The starting design is a nanobody set against a RelE/ParE family toxin from a type II toxin-antitoxin system of Bacillota. Its three CDR loops and part of its framework all meet the target. The structures here are computed rather than measured, so every effect on binding is a prediction.

Target sequence: MKFQIELTERADRDLRNIFLYIALDLGSSKNAEKQVNRLWTAIHSLNELPERYRRYEKEPWYSRGIRIFPIDNYVALYIPYTEEQIVRIVMIMYSGRDISEQLNMV

Starting nanobody: QVQLVESGGGLVQAEGSLRLSCLVSGDLFSIALLGWYRQAPGKQREFVARINHRDSTKYADSVRGRFTISKDNSKKTLYLQMGSLQPEDTAVYYCRLMDLGDYWGQGTQVTVSS

The two are predicted to dock like this:
Amino acid sequence: MKFQIELTERADRDLRNIFLYIALDLGSSKNAEKQVNRLWTAIHSLNELPERYRRYEKEPWYSRGIRIFPIDNYVALYIPYTEEQIVRIVMIMYSGRDISEQLNMV
Amino acid sequence: QVQLVESGGGLVQAEGSLRLSCLVSGDLFSIALLGWYRQAPGKQREFVARINHRDSTKYADSVRGRFTISKDNSKKTLYLQMGSLQPEDTAVYYCRLMDLGDYWGQGTQVTVSS
């Protein structure tokens, strides 16, 4: 029933870069901490019912099982591996970014 | 293209030890989720062990304490040290790399005899 959440190295970097942007460029370490804590809590909620969010409709990502989880002004892209009971968090980005473009960059 | 090549399988007596290696081509080795799986004749493939980019490990209950997964980023090689081997460990062992793609090696046979 409960899935283990596994962040990729890219997702780890994304959280760190979101923190640094808010803390340094926007000048608020307090808001950076709040946002990253919010994102962390949200992605770990995928430990239950991880197939509840829609799949990304473009190939090859649809066939690979990429799903989109909106969180505030961000999206978390993730893949549930149901047999292994893990959820891989692939990346976390501003919701306005082109998902296909970002996935092709990896 | 990512390619995974297992080696180190063979015939070993019960209570013996064996070390499997998986050489990975390409740039994803240090950042991917890496694992070992096995499939015995007539059975479903099962999870054995995995290691992530932070070197955090997970093991199947059936191998905990007997098997150790490790990796060497400089050699792009994933290892499985298998100790206290029993006939039930007989299987084809596969390495797996999980990133945006999902890649498997061709497998290496491990046979444990009494």

Residues are numbered sequentially along each chain, without an antibody scheme. In CDR1, Ile31 rests against the target's Glu9 and Leu33 against its Arg88. The CDR2 residues Arg50, Asn52, His53 and Arg54 follow the target's N-terminal strand and helix from Gln4 to Asp12. Framework Tyr37 and CDR3 Arg96 converge on the target's Glu84. Further along CDR3, Met98 makes a backbone hydrogen bond to target Arg88, and Leu100 lies on a hydrophobic patch.

What happens in the first trial, when L33R puts a positive charge in place of the CDR1 leucine lying against the target's Arg88? Predicted affinity decreases, and the starting design remains the parent sequence, the best so far and the basis of the next trial. The variant has no reliable pose, but repulsion between neighboring arginines could add to the cost of losing leucine's fit.

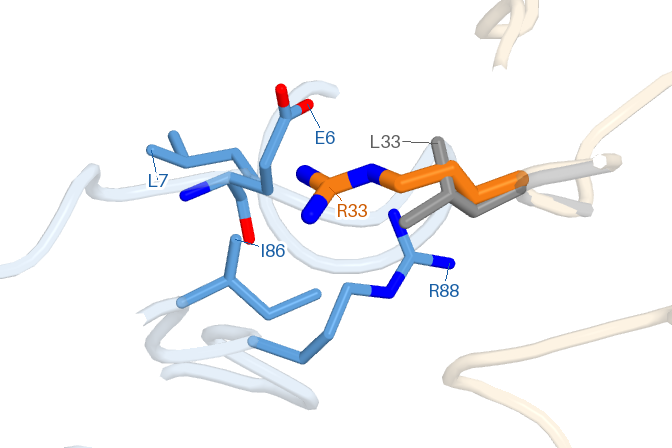
L33R laid onto the earlier design's pose, with the old side chain gray, the new one orange, and target residues Glu6, Leu7, Ile86 and Arg88 blue. Throughout, dashed lines are the polar contacts of just the one model drawn; some don't hold up in repeat predictions, and the text doesn't count them.

How does a smaller hydrophobic residue fare, with L33V replacing the same leucine beside target Arg88? It underperforms in silico and is dropped. No binding arrangement is clear, though valine may be too short to reach the surface that leucine covers.

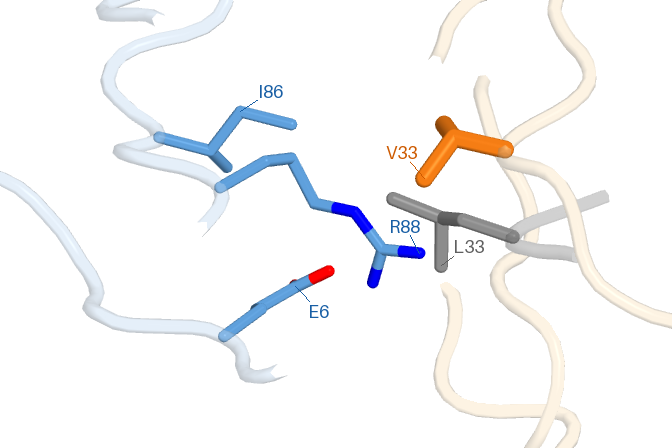
L33V near the target's Glu6, Ile86 and Arg88.

And L33I, which keeps the size of the leucine touching target Arg88 but moves its branch point? This variant is also inferior by the score, and its placement is uncertain. Since the two residues are isomers, the position probably depends on shape as well as hydrophobicity. Leucine stays.

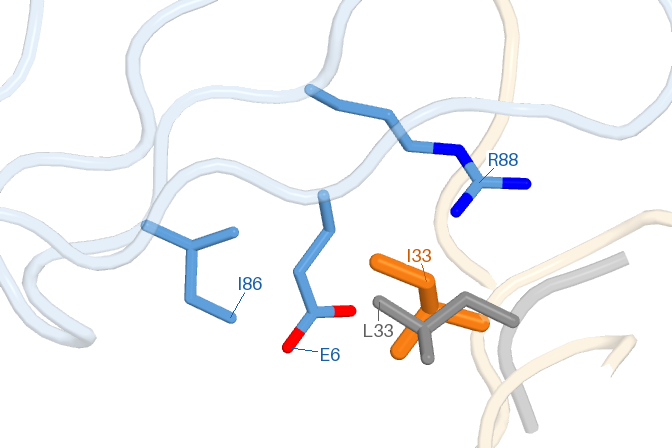
L33I with target residues Glu6, Ile86 and Arg88.

What does I31A do by trimming the CDR1 isoleucine that rests on the target's Glu9? It is predicted to be neutral and is not carried forward. Alanine still touches Glu9, suggesting that the extra carbons contribute little. Elsewhere, the salt bridge from binder Arg50 to target Glu6 disappears with no evident net cost.

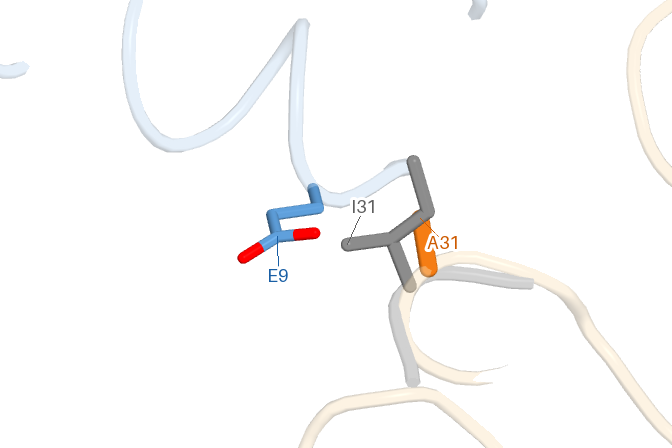
I31A beside the target's Glu9.

What if I31F instead swaps that isoleucine for an aromatic ring next to target Glu9? The replacement is predicted to be deleterious, so the parent sequence stands. There is no dependable pose to inspect, but a site that accepts alanine and isoleucine may lack room for a rigid ring.

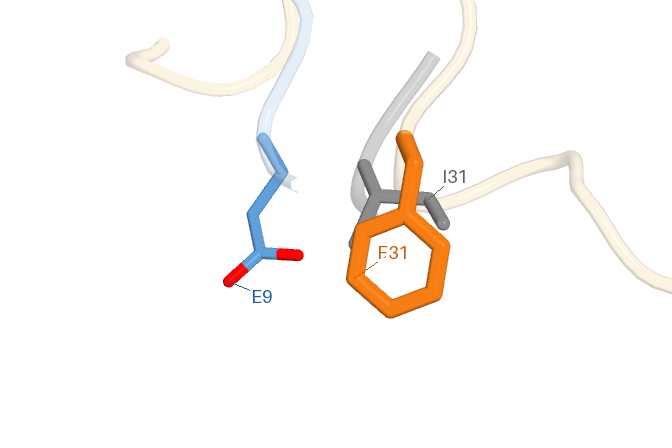
I31F beside the target's Glu9.

In CDR3, Gly101 only grazes the target's Arg64, so what follows when G101A adds a methyl group? Predicted affinity increases, and this variant becomes the parent sequence. Ala101 now sits against Arg64, on a target helix. The methyl probably supplies a little packing, and alanine may also restrain the loop more than glycine does.

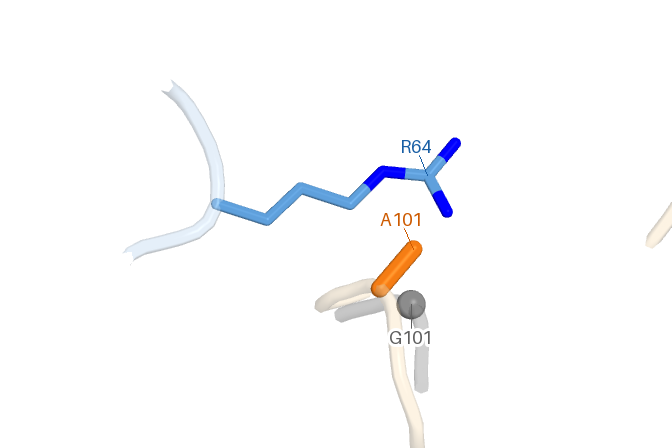
G101A next to the target's Arg64.

In this parent sequence, CDR3 Met98 leans on target Tyr81 and makes a backbone hydrogen bond to target Arg88. What is the effect of M98R? Predicted affinity decreases sharply, and methionine is retained. The variant cannot be placed with confidence, so contacts offer no explanation for the loss.

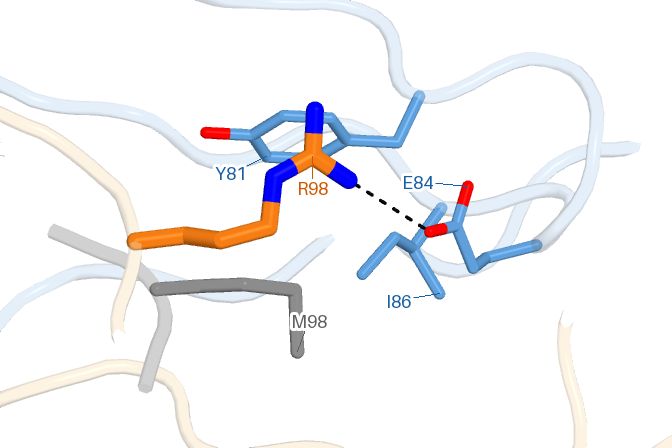
M98R among target residues Tyr81, Glu84 and Ile86.

How does the small, polar replacement I31S compare with the isoleucine lying on target Glu9? Predicted affinity is essentially unchanged, and isoleucine stays. Serine keeps the contact with Glu9. Together with the alanine and phenylalanine results, this suggests that the position cares little about polarity but has a limit on bulk.

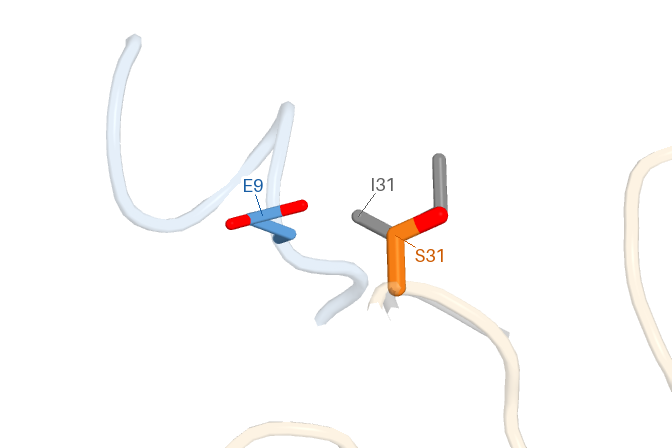
I31S beside the target's Glu9.

What happens when H53W and M98R come together? CDR2 His53 touches the target's Thr8 and Glu9 and hydrogen bonds to its Asp12, while binder Met98 meets target Tyr81 and Arg88. The pair is predicted to be neutral and is not adopted.

Trp53 lies across target Thr8, Glu9 and Asp12 and hydrogen bonds to the backbone of target Leu7. Arg98 keeps methionine's contacts and adds a salt bridge to target Glu84, against which binder Phe47 now rests in place of Tyr37. The binder's Asp99 and Leu100 gain backbone hydrogen bonds to target Arg88 and Arg64, respectively. These gains may be offset by the lost histidine bond, and more contacts need not mean stronger predicted binding.

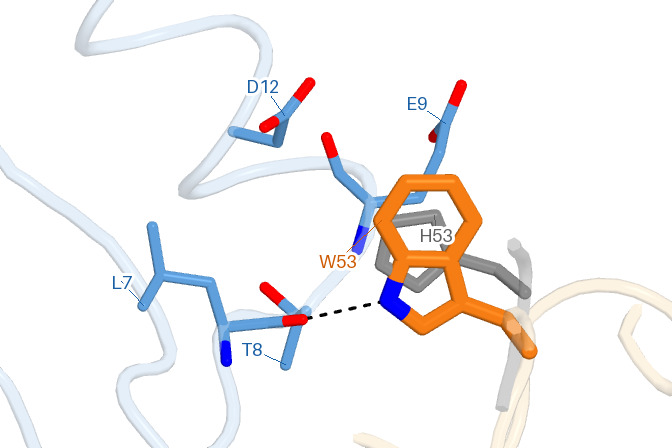
H53W with the target's Leu7, Thr8, Glu9 and Asp12.

What comes of removing charges from both CDR2 and CDR3 with R54A and D99S? Arg54 forms a salt bridge with target Asp12 but also sits near the like charge of target Arg16, while Asp99 only brushes target Ile79 and Tyr81. The variant is far inferior by the score and is discarded, with no trustworthy pose. Losing the salt bridge may outweigh any relief from repulsion, or Asp99 may help shape CDR3, but this trial cannot separate the two replacements.

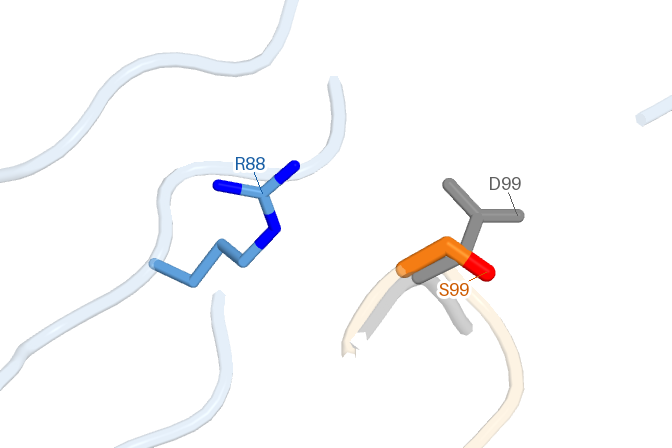
D99S near the target's Arg88.

What does H53W do alone, replacing the histidine that touches target Thr8 and Glu9 and bonds to Asp12? It underperforms badly in silico, and histidine remains. No convincing pose emerges. Histidine's compact ring and hydrogen bond may suit this spot, yet context must matter too: H53W and M98R are each strongly unfavorable alone and neutral together, which the contacts do not explain.

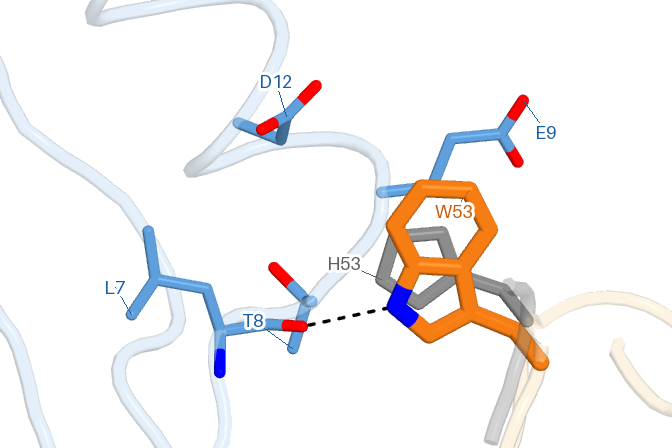
H53W near target residues Leu7, Thr8, Glu9 and Asp12.

CDR3 Arg96 forms a salt bridge with the target's Glu84, so how does R96Y fare? Predicted affinity decreases, and the parent sequence is kept. The variant's position on the target is unresolved. Tyrosine can donate a hydrogen bond, but that is probably a poor substitute for a positive charge facing a carboxylate.

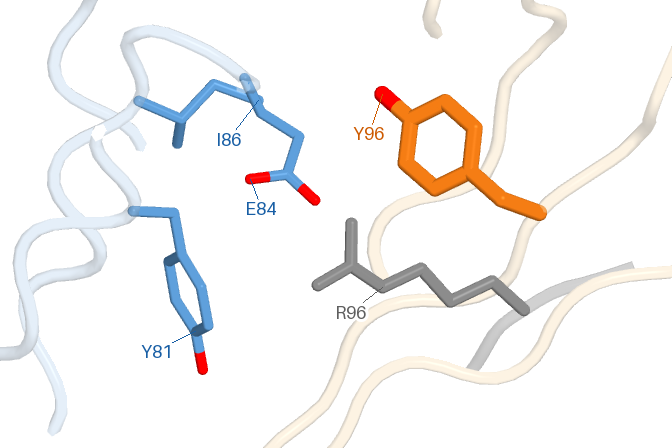
R96Y with the target's Tyr81, Glu84 and Ile86.

And if R96F exchanges the same partner of target Glu84 for a ring with no hydroxyl? This too is predicted to be deleterious, again without a settled pose, so arginine stays. Both aromatic replacements remove the charge, which makes the lost salt bridge a likely common cause, although ring shape could also contribute.

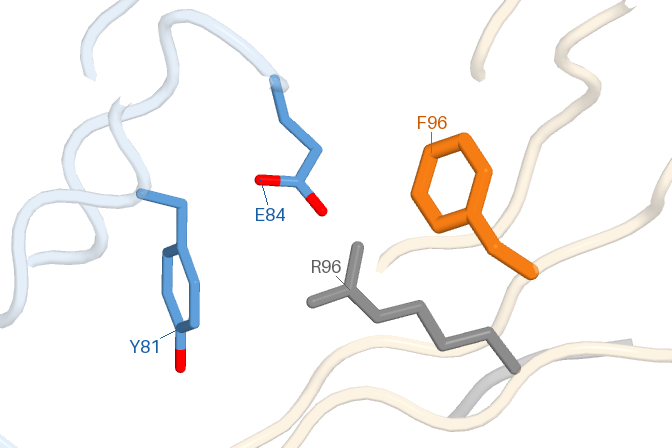
R96F with the target's Tyr81 and Glu84.

What results from pairing K58N with M98R? CDR2 Lys58 scarcely reaches target Gln4, and binder Met98 has its contact with target Tyr81 and its backbone bond to target Arg88. Predicted affinity increases greatly, and both replacements join G101A in the parent sequence.

Arg98 lies against Tyr81 and forms a salt bridge with target Glu84, though the backbone bond is no longer seen. The binder's Arg50 also gains a salt bridge to Glu84, and its Phe47 closes against that residue. Asn58 merely skims target Gln4 and Glu6. Since M98R alone is strongly unfavorable in the same background, K58N makes the difference between those variants, but it is not tested by itself. Perhaps removing lysine's charge lets the binder accommodate another arginine around Glu84, as Asn58's own contacts explain little.

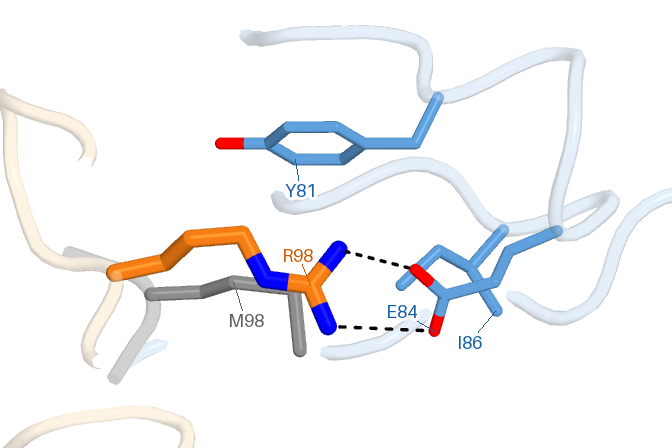
M98R beside the target's Tyr81, Glu84 and Ile86.

How does this parent sequence respond to L33F with R98K? Binder Leu33 still rests on target Arg88, and binder Arg98 engages target Tyr81 and Glu84. The combination is predicted to be strongly deleterious and is set aside, with no credible pose to examine. Phenylalanine may spoil the fit that leucine seems to provide, and lysine keeps the charge but lacks arginine's flat guanidinium group. Either or both could be responsible.

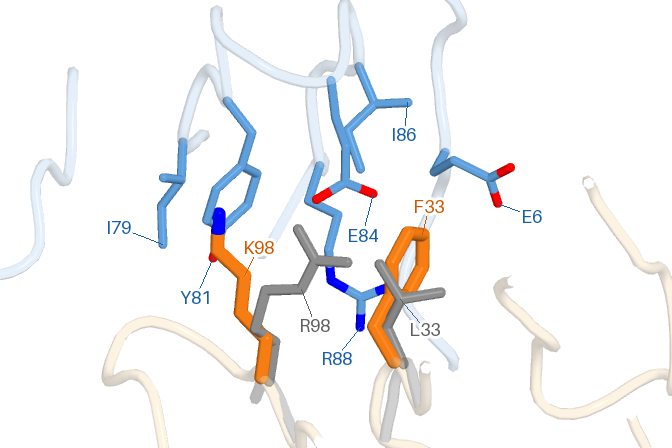
R98K and L33F laid onto the earlier design's pose, with target residues Glu6, Ile79, Tyr81, Glu84, Ile86 and Arg88.

What about L28T, at a CDR1 leucine that makes no lasting contact with the target? The variant outperforms the parent sequence in silico and takes its place. Thr28 makes no consistent contact either, so the interface does not account for the gain. An indirect effect on the conformation of CDR1 is one possibility.

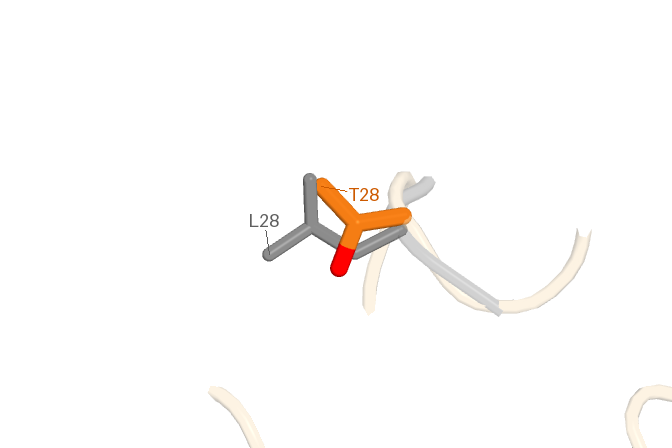
L28T, with no target residue close enough to be drawn.

With Thr28, Asn58 and Arg98 now in the binder, what does H53W do to the histidine's site on target Thr8, Glu9 and Asp12? Predicted affinity decreases steeply, and histidine is kept. The variant has no well-defined pose. Losing the hydrogen bond to Asp12 may again contribute, and Arg98 evidently does not make tryptophan tolerable in every background.

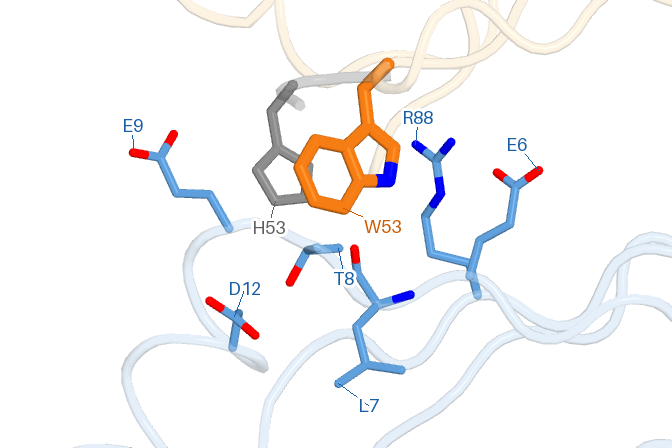
H53W with target residues Glu6, Leu7, Thr8, Glu9, Asp12 and Arg88.

The best design overall carries L28T, K58N, M98R and G101A. It is far superior to the starting design by the score, and its interface is predicted with moderate confidence.

Final nanobody: QVQLVESGGGLVQAEGSLRLSCLVSGDTFSIALLGWYRQAPGKQREFVARINHRDSTNYADSVRGRFTISKDNSKKTLYLQMGSLQPEDTAVYYCRLRDLADYWGQGTQVTVSS

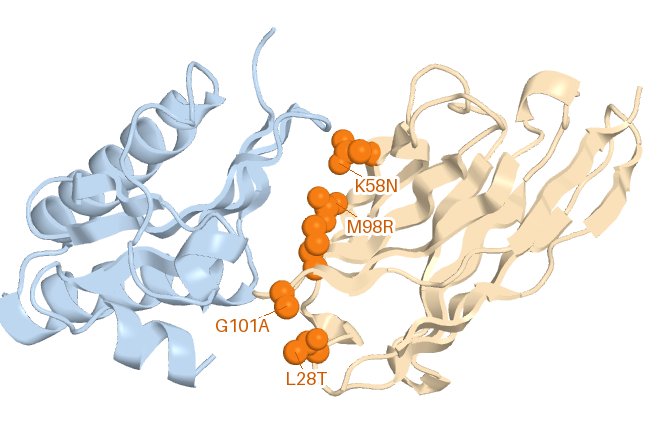
The whole final complex, with the target pale blue, the binder pale orange, and the side chains that differ from the start as orange spheres.

Against this target, the predictions favor a binder that surrounds the target's loop residue Glu84 with arginines and aromatic rings. The binder's Arg50, Arg96 and Arg98 form salt bridges to it, while framework Tyr37 and Phe47 flank it, the tyrosine adding a hydrogen bond. Arg98 also lies against target Tyr81, but it is predicted to be beneficial only in the company of Asn58.

Along the target's N-terminal strand and helix, the models favor polar partners from CDR2: Arg50 and Asn58 for target Gln4, Asn52 for target Glu6, and His53 and Arg54 for target Asp12. The nonpolar contacts call for leucine at binder position 33 against target Arg88 and alanine at 101 against target Arg64. The binder's Leu100, which no trial varies, covers the target's Trp61, Val90, Leu103 and Val106. Binder position 31 accepts isoleucine, alanine or serine, and threonine is preferred to leucine at 28 without any steady contact.

The predictions argue against arginine, valine or isoleucine at binder position 33, phenylalanine at 31, aromatic residues at 96, tryptophan at 53, and removing Arg54 and Asp99 together. They also favor keeping Asn58 and Arg98 as a pair, since the modelled value of that arginine depends on the rest of the binder.